Residue-by-residue changes to an antibody Fv against Protein L

The target is Protein L from Pseudomonadota, possibly a single domain of it: MAYYNDGKYLKQQTGAEFDVLHKPGQVAPHSGIYRCEVCSGSAVSTKGNPLPPQDHHEHRAYDNKPILWRLVVKAHYN

The starting design is an antibody Fv with a heavy and a light variable domain: VH: EVQLEESGPELVRPGTSVKISCKASGYISANTYIGWVKQRPGHGFEWIGDIELKLGYATNNEKFRGKAILTADTSSSTAYMQLSSLTSEDSAVYFCAREDLLYDPSIYWGQGTSVTVSS VL: DIVLTQAAFSNPVTLGASASISCRSSKSLSYGSSSGWFYWYLQKPGQSPQLLIYQASKLASGAPDRFSGSGSGTDFTLRISRVEAEDVGVYYCAQGYYYPETFGGGTKLEIK

Co-folded model of the target and the binder:
């Protein structure tokens, strides 16, 4: 879960890129904040660099299910 | 039930290119991935890469950079792998495998596409 | 790249006996107890690979319940409680913890 203070600095956007679940270590297609689908933990990743690997954290309370990353905040510039 | 259908066998000349298809059936989501694997006697299985079918996000094994290009056609639920600059080392059976990234994944393999590179 | 090493059977396996297949990874494939990207496949002669076990220990849909998987970290085992004639083929372990994904070299099961 990512925290924020003032929503006026965030623009709500739709797009299929927010629906994709990524395997650990996949190259991030967008810079932004990614959320673990299993435990809701967040990570920051830069476009072109790997998303955090499977050893980033554990899911003992979730039947040891593997990490899956979802883009939840996309960093944007022209 | 057939979940993946690969294109037929290819007999091709060295130095040319070939494009292999893998059509997925059933429901396709943003979490549907098609992986590609090469099998040769004496070399076992080699993972080439995978591609997410809705947005075309591909991950490639560095060993196949410049050799294999992965693409997807969302409208036909079809993944493609193009092999370029073919040599005898590219003669193999190429499998596609479907994985839907869910908590209890199902993984299905295509029937394999035989590629034979001969002069 | 992560190397997965599988041992060969010393002798053909007796019909109805139990069998175990080992797979050892060159690098630990879990942080703590996670085994999420570890798989066992069977490739029967002339066929595509068939998933038997996912997450190191979970039985895949459609796989016979005589197959079981165990292990974590660097050492993984597939067990067959009662070998049947249809179990003939090559067994592969596979990992997706680290790119590139890799497969073991295979363990051929033959019946006396």
């Amino acid at each position: 879960m990512a925290y924020y203070n003032d929503g006026k600095y965030l623009k709500q956007q739709t797009g299929a890129e927010f629906d994709v679940l990524h395997k650990p270590g996949q190259v991030a297609p967008h810079s932004g904040i990614y959320r673990c689908e299993v435990c809701s933990g967040s990570a920051v990743s830069t476009k072109g660099n790997p998303l955090p690997p499977q050893d980033h954290h554990e899911h003992r309370a979730y039947d040891n299910k593997p990490i899956l990353w979802r883009l939840v905040v996309k960093a944007h510039y022209n | 039930e057939v979940q993946l259908e690969e294109s037929g066998p290819e007999l091709v000349r060295p130095g040319t290119s070939v494009k292999i298809s893998c059509k997925a059936s059933g429901y396709i989501s943003a979490n549907t991935y098609i992986g590609w694997v090469k099998q040769r006697p004496g070399h076992g299985f080699e993972w080439i890469g995978d591609i997410e079918l809705k947005l075309g996000y591909a991950t490639n094994n560095e060993k196949f950079r410049g050799k294999a290009i992965l693409t997807a056609d969302t409208s036909s639920s079809t993944a493609y792998m193009q092999l370029s600059s073919l040599t005898s080392e590219d003669s193999a059976v190429y499998f596609c495998a479907r994985e839907d990234l869910l908590y209890d994944p199902s993984i299905y393999w295509g029937q394999g596409t035989s590629v034979t590179v001969s002069s | 790249d992560i190397v997965l090493t599988q041992a060969a059977f010393s002798n053909p396996v007796t019909l109805g006996a139990s069998a175990s297949i080992s797979c050892r990874s060159s690098k630990s494939l879990s942080y703590g107890s996670s085994s999420g990207w570890f798989y066992w496949y069977l490739q029967k002669p002339g066929q595509s690979p068939q998933l038997l076990i996912y997450q190191a220990s979970k039985l895949a849909s459609g796989a016979p319940d005589r197959f079981s998987g165990s292990g974590s970290g660097t050492d993984f085992t597939l067990r067959i409680s009662r070998v049947e004639a249809e179990d003939v083929g090559v067994y592969y372990c596979a990992q997706g913890y680290y790119y590139p994904e890799t497969f073991g070299g295979g363990t051929k099961l033959e019946i006396k």

Numbering runs sequentially along each chain, without an antibody numbering scheme. Binder residues are labelled heavy or light. All structures here are modelled, and every effect on binding is a computed judgement of the predicted interface, not a measurement.

In the starting model, heavy CDR-H1 and CDR-H2 cover the target from Ala16 to His30. Heavy Asn31 and Tyr33 hydrogen-bond to the backbone of target Leu21, while heavy Tyr57 lies against target Val20, His22 and Pro29 and hydrogen-bonds to His30. Target Lys23 forms salt bridges with heavy Asp50, heavy Glu99 and light Glu101. Light CDR-L1 meets the target loops between Gln54 and Leu68, with light Trp37 resting on target Lys23, Pro24, Gln54, Pro66 and Leu68. Each mutant is made from the best design so far, called the parent, and compared with it.

Mutant 1. Heavy Y57M is a poorer predicted binder than the parent. In CDR-H2, the tyrosine covers target Val20, His22 and Pro29 and makes a hydrogen bond to His30. Methionine is hydrophobic too, but it is flexible and may fill this site less well. The mutant cannot be placed reliably on the target, so that remains an inference. The parent stays.

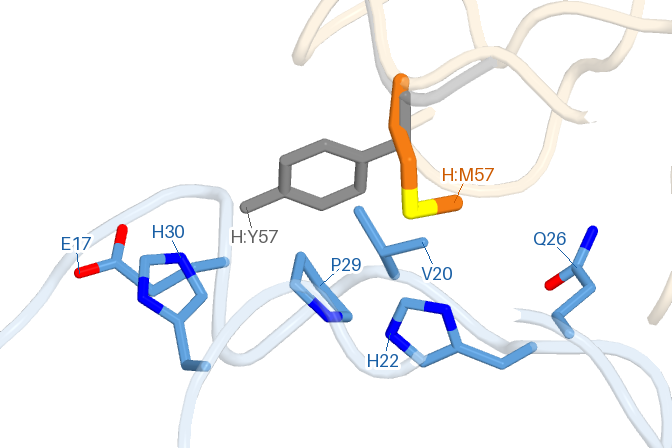
Heavy Y57M beside target Val20, His22, Pro29 and His30, with the old side chain in gray, the new one in orange and target residues in blue. Each close-up shows one of several predicted models, with close polar atoms joined by dashes; the discussion ignores those that don't recur across predictions.

Mutant 2. Heavy A58I scores above the parent. Neither alanine nor isoleucine makes lasting contact with the target from this CDR-H2 position, so the contacts do not explain the gain. A larger, beta-branched side chain might steady the loop next to heavy Tyr57. This mutant becomes the parent.

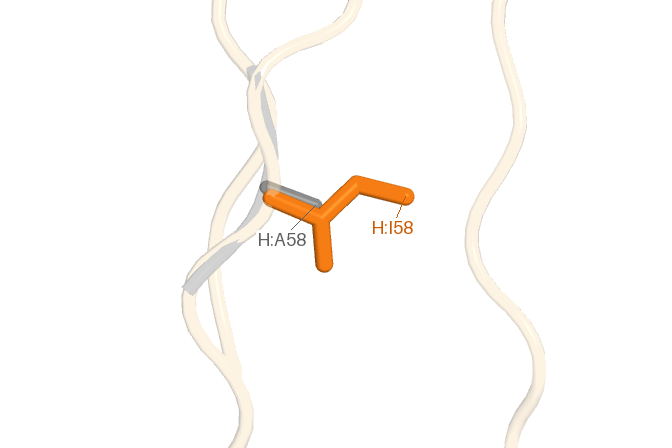
Heavy A58I, with no target residue near enough to be drawn.

Mutant 3. With heavy Y57R/light Y31F, the modelled interaction gets much weaker. Arginine puts a long, charged side chain where heavy Tyr57 meets the largely nonpolar surface of target Val20, His22 and Pro29. In CDR-L1, light Tyr31 lies against target Asp55, and phenylalanine keeps its ring but lacks the hydroxyl. No dependable pose emerges, so the new contacts are unknown. The arginine looks the harsher change, but the two are not separated, and neither is kept.

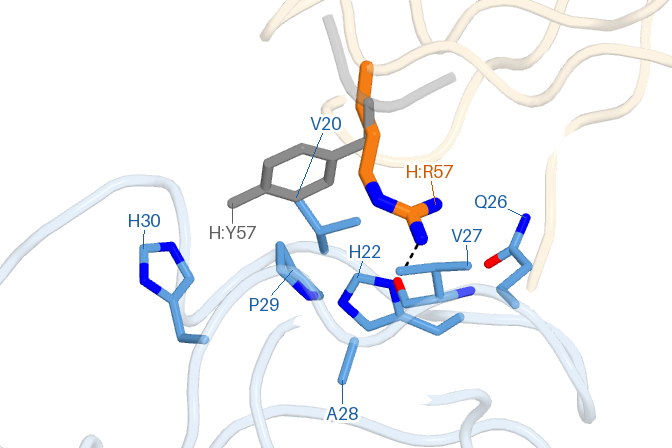
Heavy Y57R with target Val20, His22, Pro29 and His30.

Mutant 4. Heavy Y57R/light G32N scores far below the parent. Light Gly32, in CDR-L1, only grazes target Glu58 and Arg60, and asparagine adds bulk and narrows the backbone shapes available there. Again the model settles on no trustworthy arrangement. Arginine at heavy 57 is common to this mutant and the previous one, which makes it the natural suspect, although the asparagine may also contribute. Both are dropped.

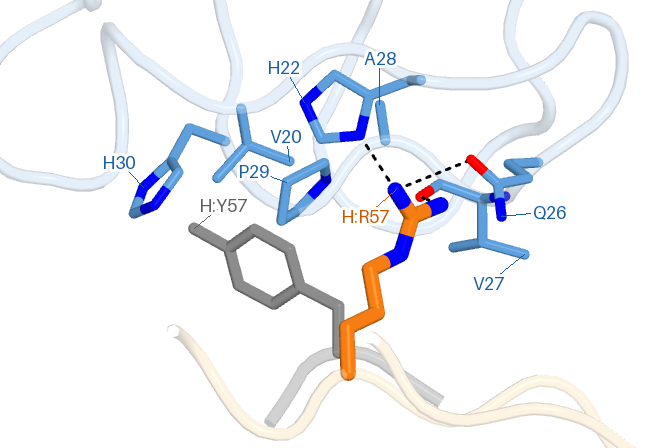
Heavy Y57R among target Val20, His22, Gln26, Pro29 and His30.

Mutant 5. Heavy Y57M, now on the parent carrying heavy Ile58, is expected to hurt binding badly. This time there is a pose to inspect. Methionine still touches target His22 and Pro29, but the contact with Val20 and the hydrogen bond to His30 are gone. A new contact between light Ser34 and target Asn64 does not make up the difference. Hydrophobicity alone seems insufficient at heavy 57, and a side chain shaped to cover Val20 as well as Pro29 may matter. Tyrosine stays.

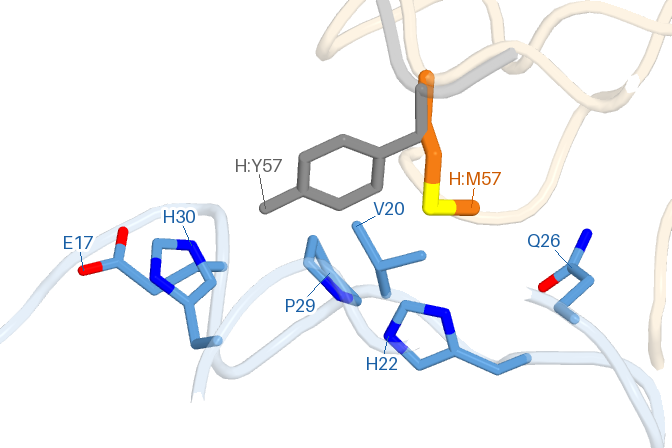
Heavy Y57M next to target Val20, His22, Pro29 and His30.

Mutant 6. Light Y97F/Y99F scores level with the parent. Both replacements remove a hydroxyl from CDR-L3. Light Phe97 rests on target Gln54 as the tyrosine does, while light Phe99 keeps target Gly25 and Gln26 and also reaches Lys23. In this parent the rings appear to do the work, with little owed to the hydroxyls. With nothing gained, the tyrosines remain.

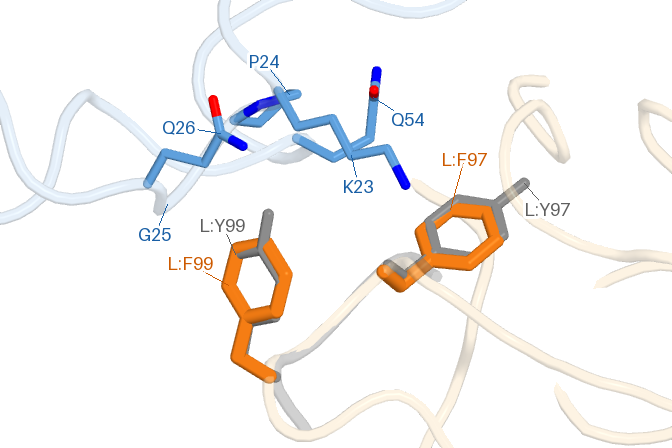
Light Y97F/Y99F with target Lys23, Pro24, Gly25, Gln26 and Gln54.

Mutant 7. Heavy L102R/S106E makes the modelled interaction stronger. In CDR-H3, heavy Leu102 only brushes target Leu68, whereas the arginine lies against target Leu21, despite coming near the like charge of target Arg70. Heavy 106 has no persistent target contact as either serine or glutamate. Elsewhere, heavy Asn31 gains a hydrogen bond to the backbone of target Asp19, heavy Leu101 trades target Leu68 for His22, and light Lys27 forms a salt bridge with target Asp55. Light Tyr31 leaves that aspartate, and the salt bridge from heavy Asp104 to target Lys65 disappears. The gain may come from this wider resettling and cannot be assigned to either replacement. Both enter the parent.

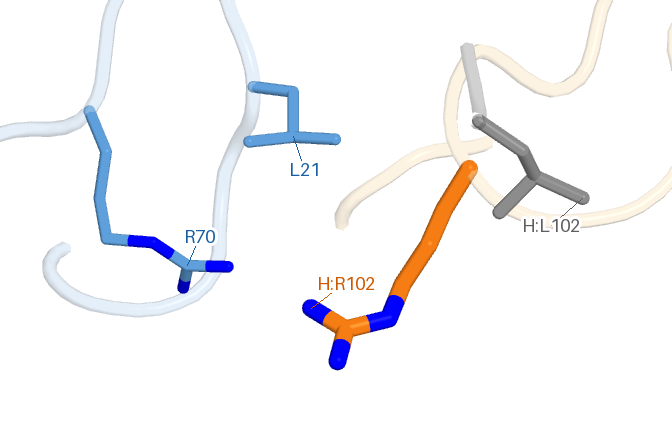
Heavy L102R with target Leu21 and Arg70.

Mutant 8. Light G36A scores below the parent. The added methyl in CDR-L1 turns a glancing contact with target Pro66 into a real one, but light Tyr97 loses its own contact with that proline. The salt bridge from light Lys27 to target Asp55 and the bond from heavy Asn31 to target Asp19 also go, while heavy Leu55, heavy Leu101 and light Tyr31 pick up contacts. Even a small side chain here probably shifts how the Fv sits, so an extra local contact need not help. Glycine is retained.

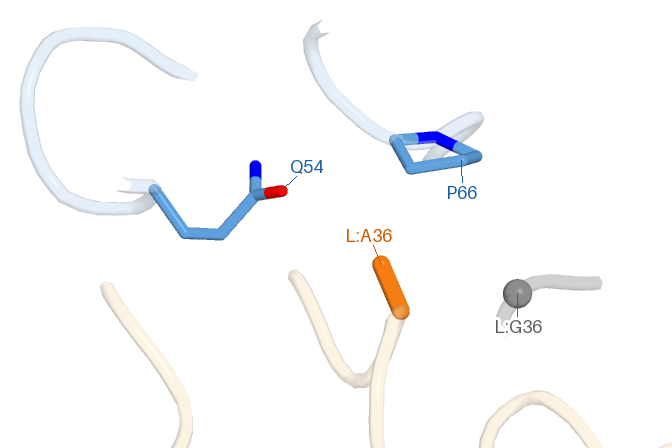
Light G36A near target Gln54 and Pro66.

Mutant 9. Light S33G leaves predicted binding essentially unchanged. In this parent the CDR-L1 serine has no consistent partner on the target, and glycine merely skims target Asn64. The side chain seems to contribute little, and the parent is kept.

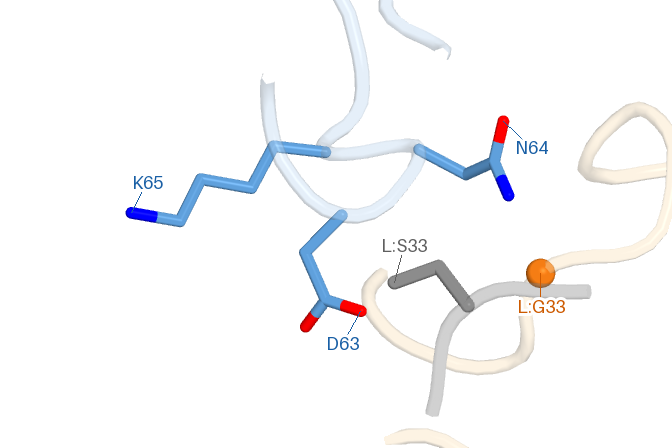
Light S33G with target Asp63, Asn64 and Lys65.

Mutant 10. Light G96S/Y97K is a far poorer predicted binder. Locally, both CDR-L3 replacements look attractive. Serine hydrogen-bonds to target Lys23, which the glycine hardly reaches, and lysine keeps target Gln54 while forming a salt bridge with Asp55. However, the tyrosine's contact with target Pro66 is lost, light Lys27 no longer pairs with Asp55, and light Tyr98 leaves Gln54. The new salt bridge therefore only replaces an existing one. Since phenylalanine is tolerated at light 97, losing the ring is a plausible cause, though crowding by the serine could also be responsible. Neither is carried forward.

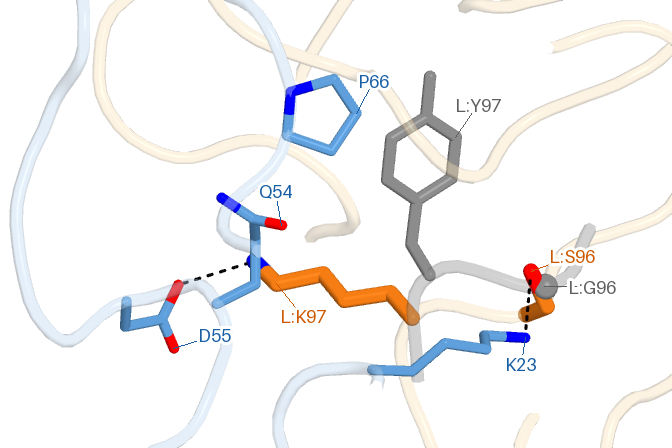
Light G96S/Y97K with target Lys23, Gln54, Asp55 and Pro66.

Mutant 11. Heavy A30G/light Y98H weakens the modelled interaction. Heavy Ala30, in CDR-H1, touches target Asp19 and Val20, while glycine retains only a faint contact with Val20. Light Tyr98, in CDR-L3, rests against target Gln54, but the smaller histidine finds no stable partner. The surrounding contacts shift as they do in mutant 8, including loss of the salt bridge to target Asp55. Both replacements remove contact surface, so either could account for the decline. The parent stands.

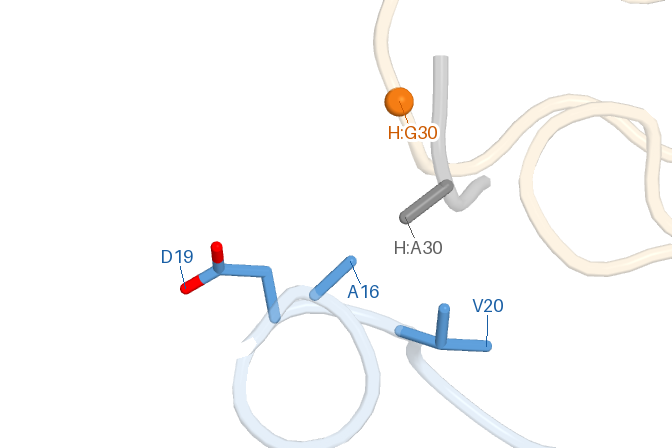
Heavy A30G with target Ala16, Asp19 and Val20.

Mutant 12. Heavy Y57I/L101D comes out about even with the parent. Isoleucine gives up target His22 and the hydrogen bond to His30 but holds both Val20 and Pro29. In CDR-H3, heavy Leu101 lies along target Leu21, His22 and Lys23, and aspartate lets go of them. Heavy Arg102 partly fills in, bonding to the backbone of target Leu21 and touching Lys23 despite their like charges. The salt bridge from heavy Glu99 to that lysine is lost, along with packing by heavy Tyr33 and Glu52. The result suggests that heavy 57 can do without a ring if Val20 and Pro29 stay covered, although the two replacements could be offsetting each other. Neither is adopted.

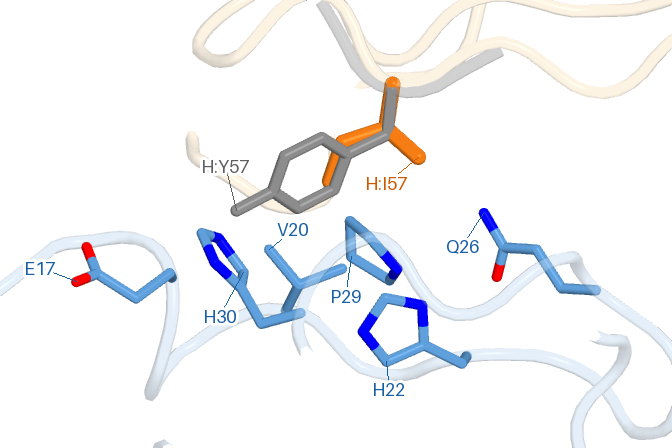
Heavy Y57I with target Val20, His22, Pro29 and His30.

Mutant 13. Heavy E52Q/light S35G is a better predicted binder. In CDR-H2, glutamine touches target Val20 just as glutamate does, but without a charge, which may suit a nonpolar neighbour flanked by the acidic target residues Glu17 and Asp19. Light Ser35 only skirts target Lys65 and Pro66, and glycine stays lightly against Pro66 while giving CDR-L1 more freedom. Heavy Thr59 now meets target Gln26 and hydrogen-bonds to the backbone of Val27, and light Tyr31 gains target Gln54. Which replacement drives this is unresolved. The pair becomes the new parent.

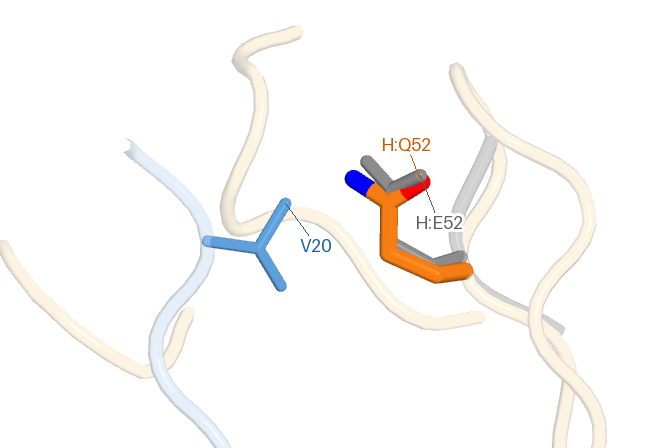
Heavy E52Q beside target Val20.

Mutant 14. Heavy A30I/light E101I makes no clear difference to predicted binding. At heavy 30, isoleucine adds target Val20 to the Asp19 contact that alanine makes. At light 101, in CDR-L3, isoleucine gives up the salt bridge with target Lys23 and scarcely reaches it. Light Tyr99 also loses that lysine, and heavy Leu55 loses target Glu17. Better packing may be cancelling a lost charge pair, or both effects may be small. The parent is unchanged.

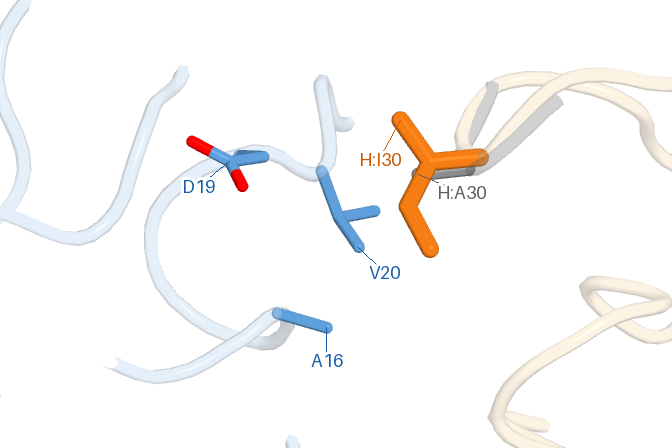
Heavy A30I with target Ala16, Asp19 and Val20.

Mutant 15. Light G32M/G36I is expected to hurt binding severely. In the parent, light Gly32 hydrogen-bonds backbone to backbone with target Asp63 and Asn64. Methionine loses this pairing and lies against target Glu58 instead, while isoleucine at light 36 loses even the glycine's slight contact with target Pro66. Light Ser33 no longer bonds to target Asp63, and light Tyr31 leaves target Gln54 and Pro66. Bulky side chains probably keep CDR-L1 from its close-fitting shape. That agrees with mutants 4 and 8, though only light 36 has been changed on its own. Both are discarded.

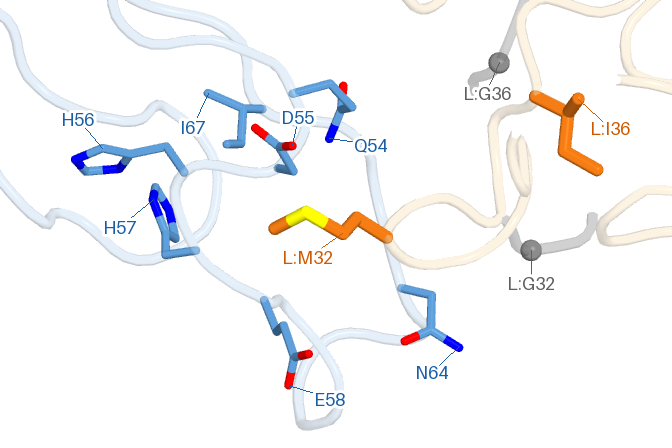
Light G32M/G36I, with the old binder superposed on the new pose, near target Gln54, Asp55, Glu58 and Asn64.

The best design overall is mutant 13, which carries heavy E52Q/A58I/L102R/S106E and light S35G. It is a far better predicted binder than the starting design, and its interface is modelled with confidence.

Its sequence is: VH: EVQLEESGPELVRPGTSVKISCKASGYISANTYIGWVKQRPGHGFEWIGDIQLKLGYITNNEKFRGKAILTADTSSSTAYMQLSSLTSEDSAVYFCAREDLRYDPEIYWGQGTSVTVSS VL: DIVLTQAAFSNPVTLGASASISCRSSKSLSYGSSGGWFYWYLQKPGQSPQLLIYQASKLASGAPDRFSGSGSGTDFTLRISRVEAEDVGVYYCAQGYYYPETFGGGTKLEIK

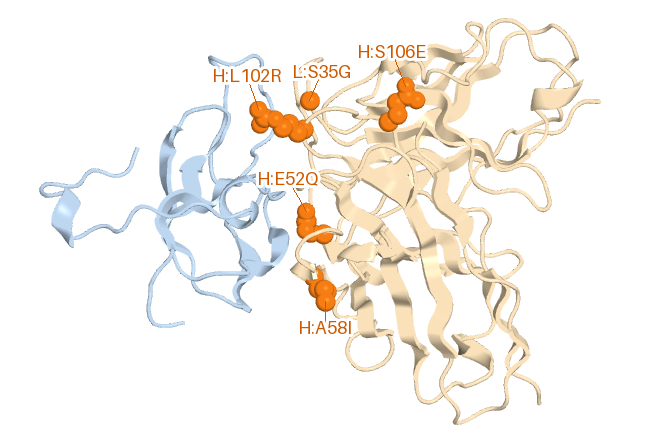
The final complex, with the target in pale blue, the binder in pale orange and side chains that differ from the start as orange spheres.

On the heavy side, the predictions favor covering target Val20 and Pro29 from heavy 57. Tyrosine does this and also bonds to target His30, and isoleucine is tolerated in one pairing. Methionine is disfavored, and so probably is arginine. Heavy Asn31 and Tyr33 supply hydrogen bonds to the backbone of target Leu21, and heavy Thr59 to that of Val27. The favored set also has a neutral glutamine at heavy 52, isoleucine at heavy 58, and heavy Arg102 with Glu106, though only the isoleucine is shown to help the prediction by itself.

At the centre, target Lys23 sits between acidic heavy Glu99 and light Glu101, with heavy Leu101 and light Trp37 alongside. Either salt bridge can be lost in a double mutant with no net predicted cost, so neither appears indispensable.

On the light side, the predictions favor aromatic rings at light 31, 37, 97, 98 and 99 against target Pro24 to Gln26, Gln54 and Pro66, with light Lys27 pairing with target Asp55. They also favor a glycine-rich CDR-L1, with glycine at light 32, 35 and 36, whose backbone can lie against target Asp63 and Asn64. They argue against adding bulk at light 32 or 36, and against trading ring contacts for new polar ones that displace the neighbours.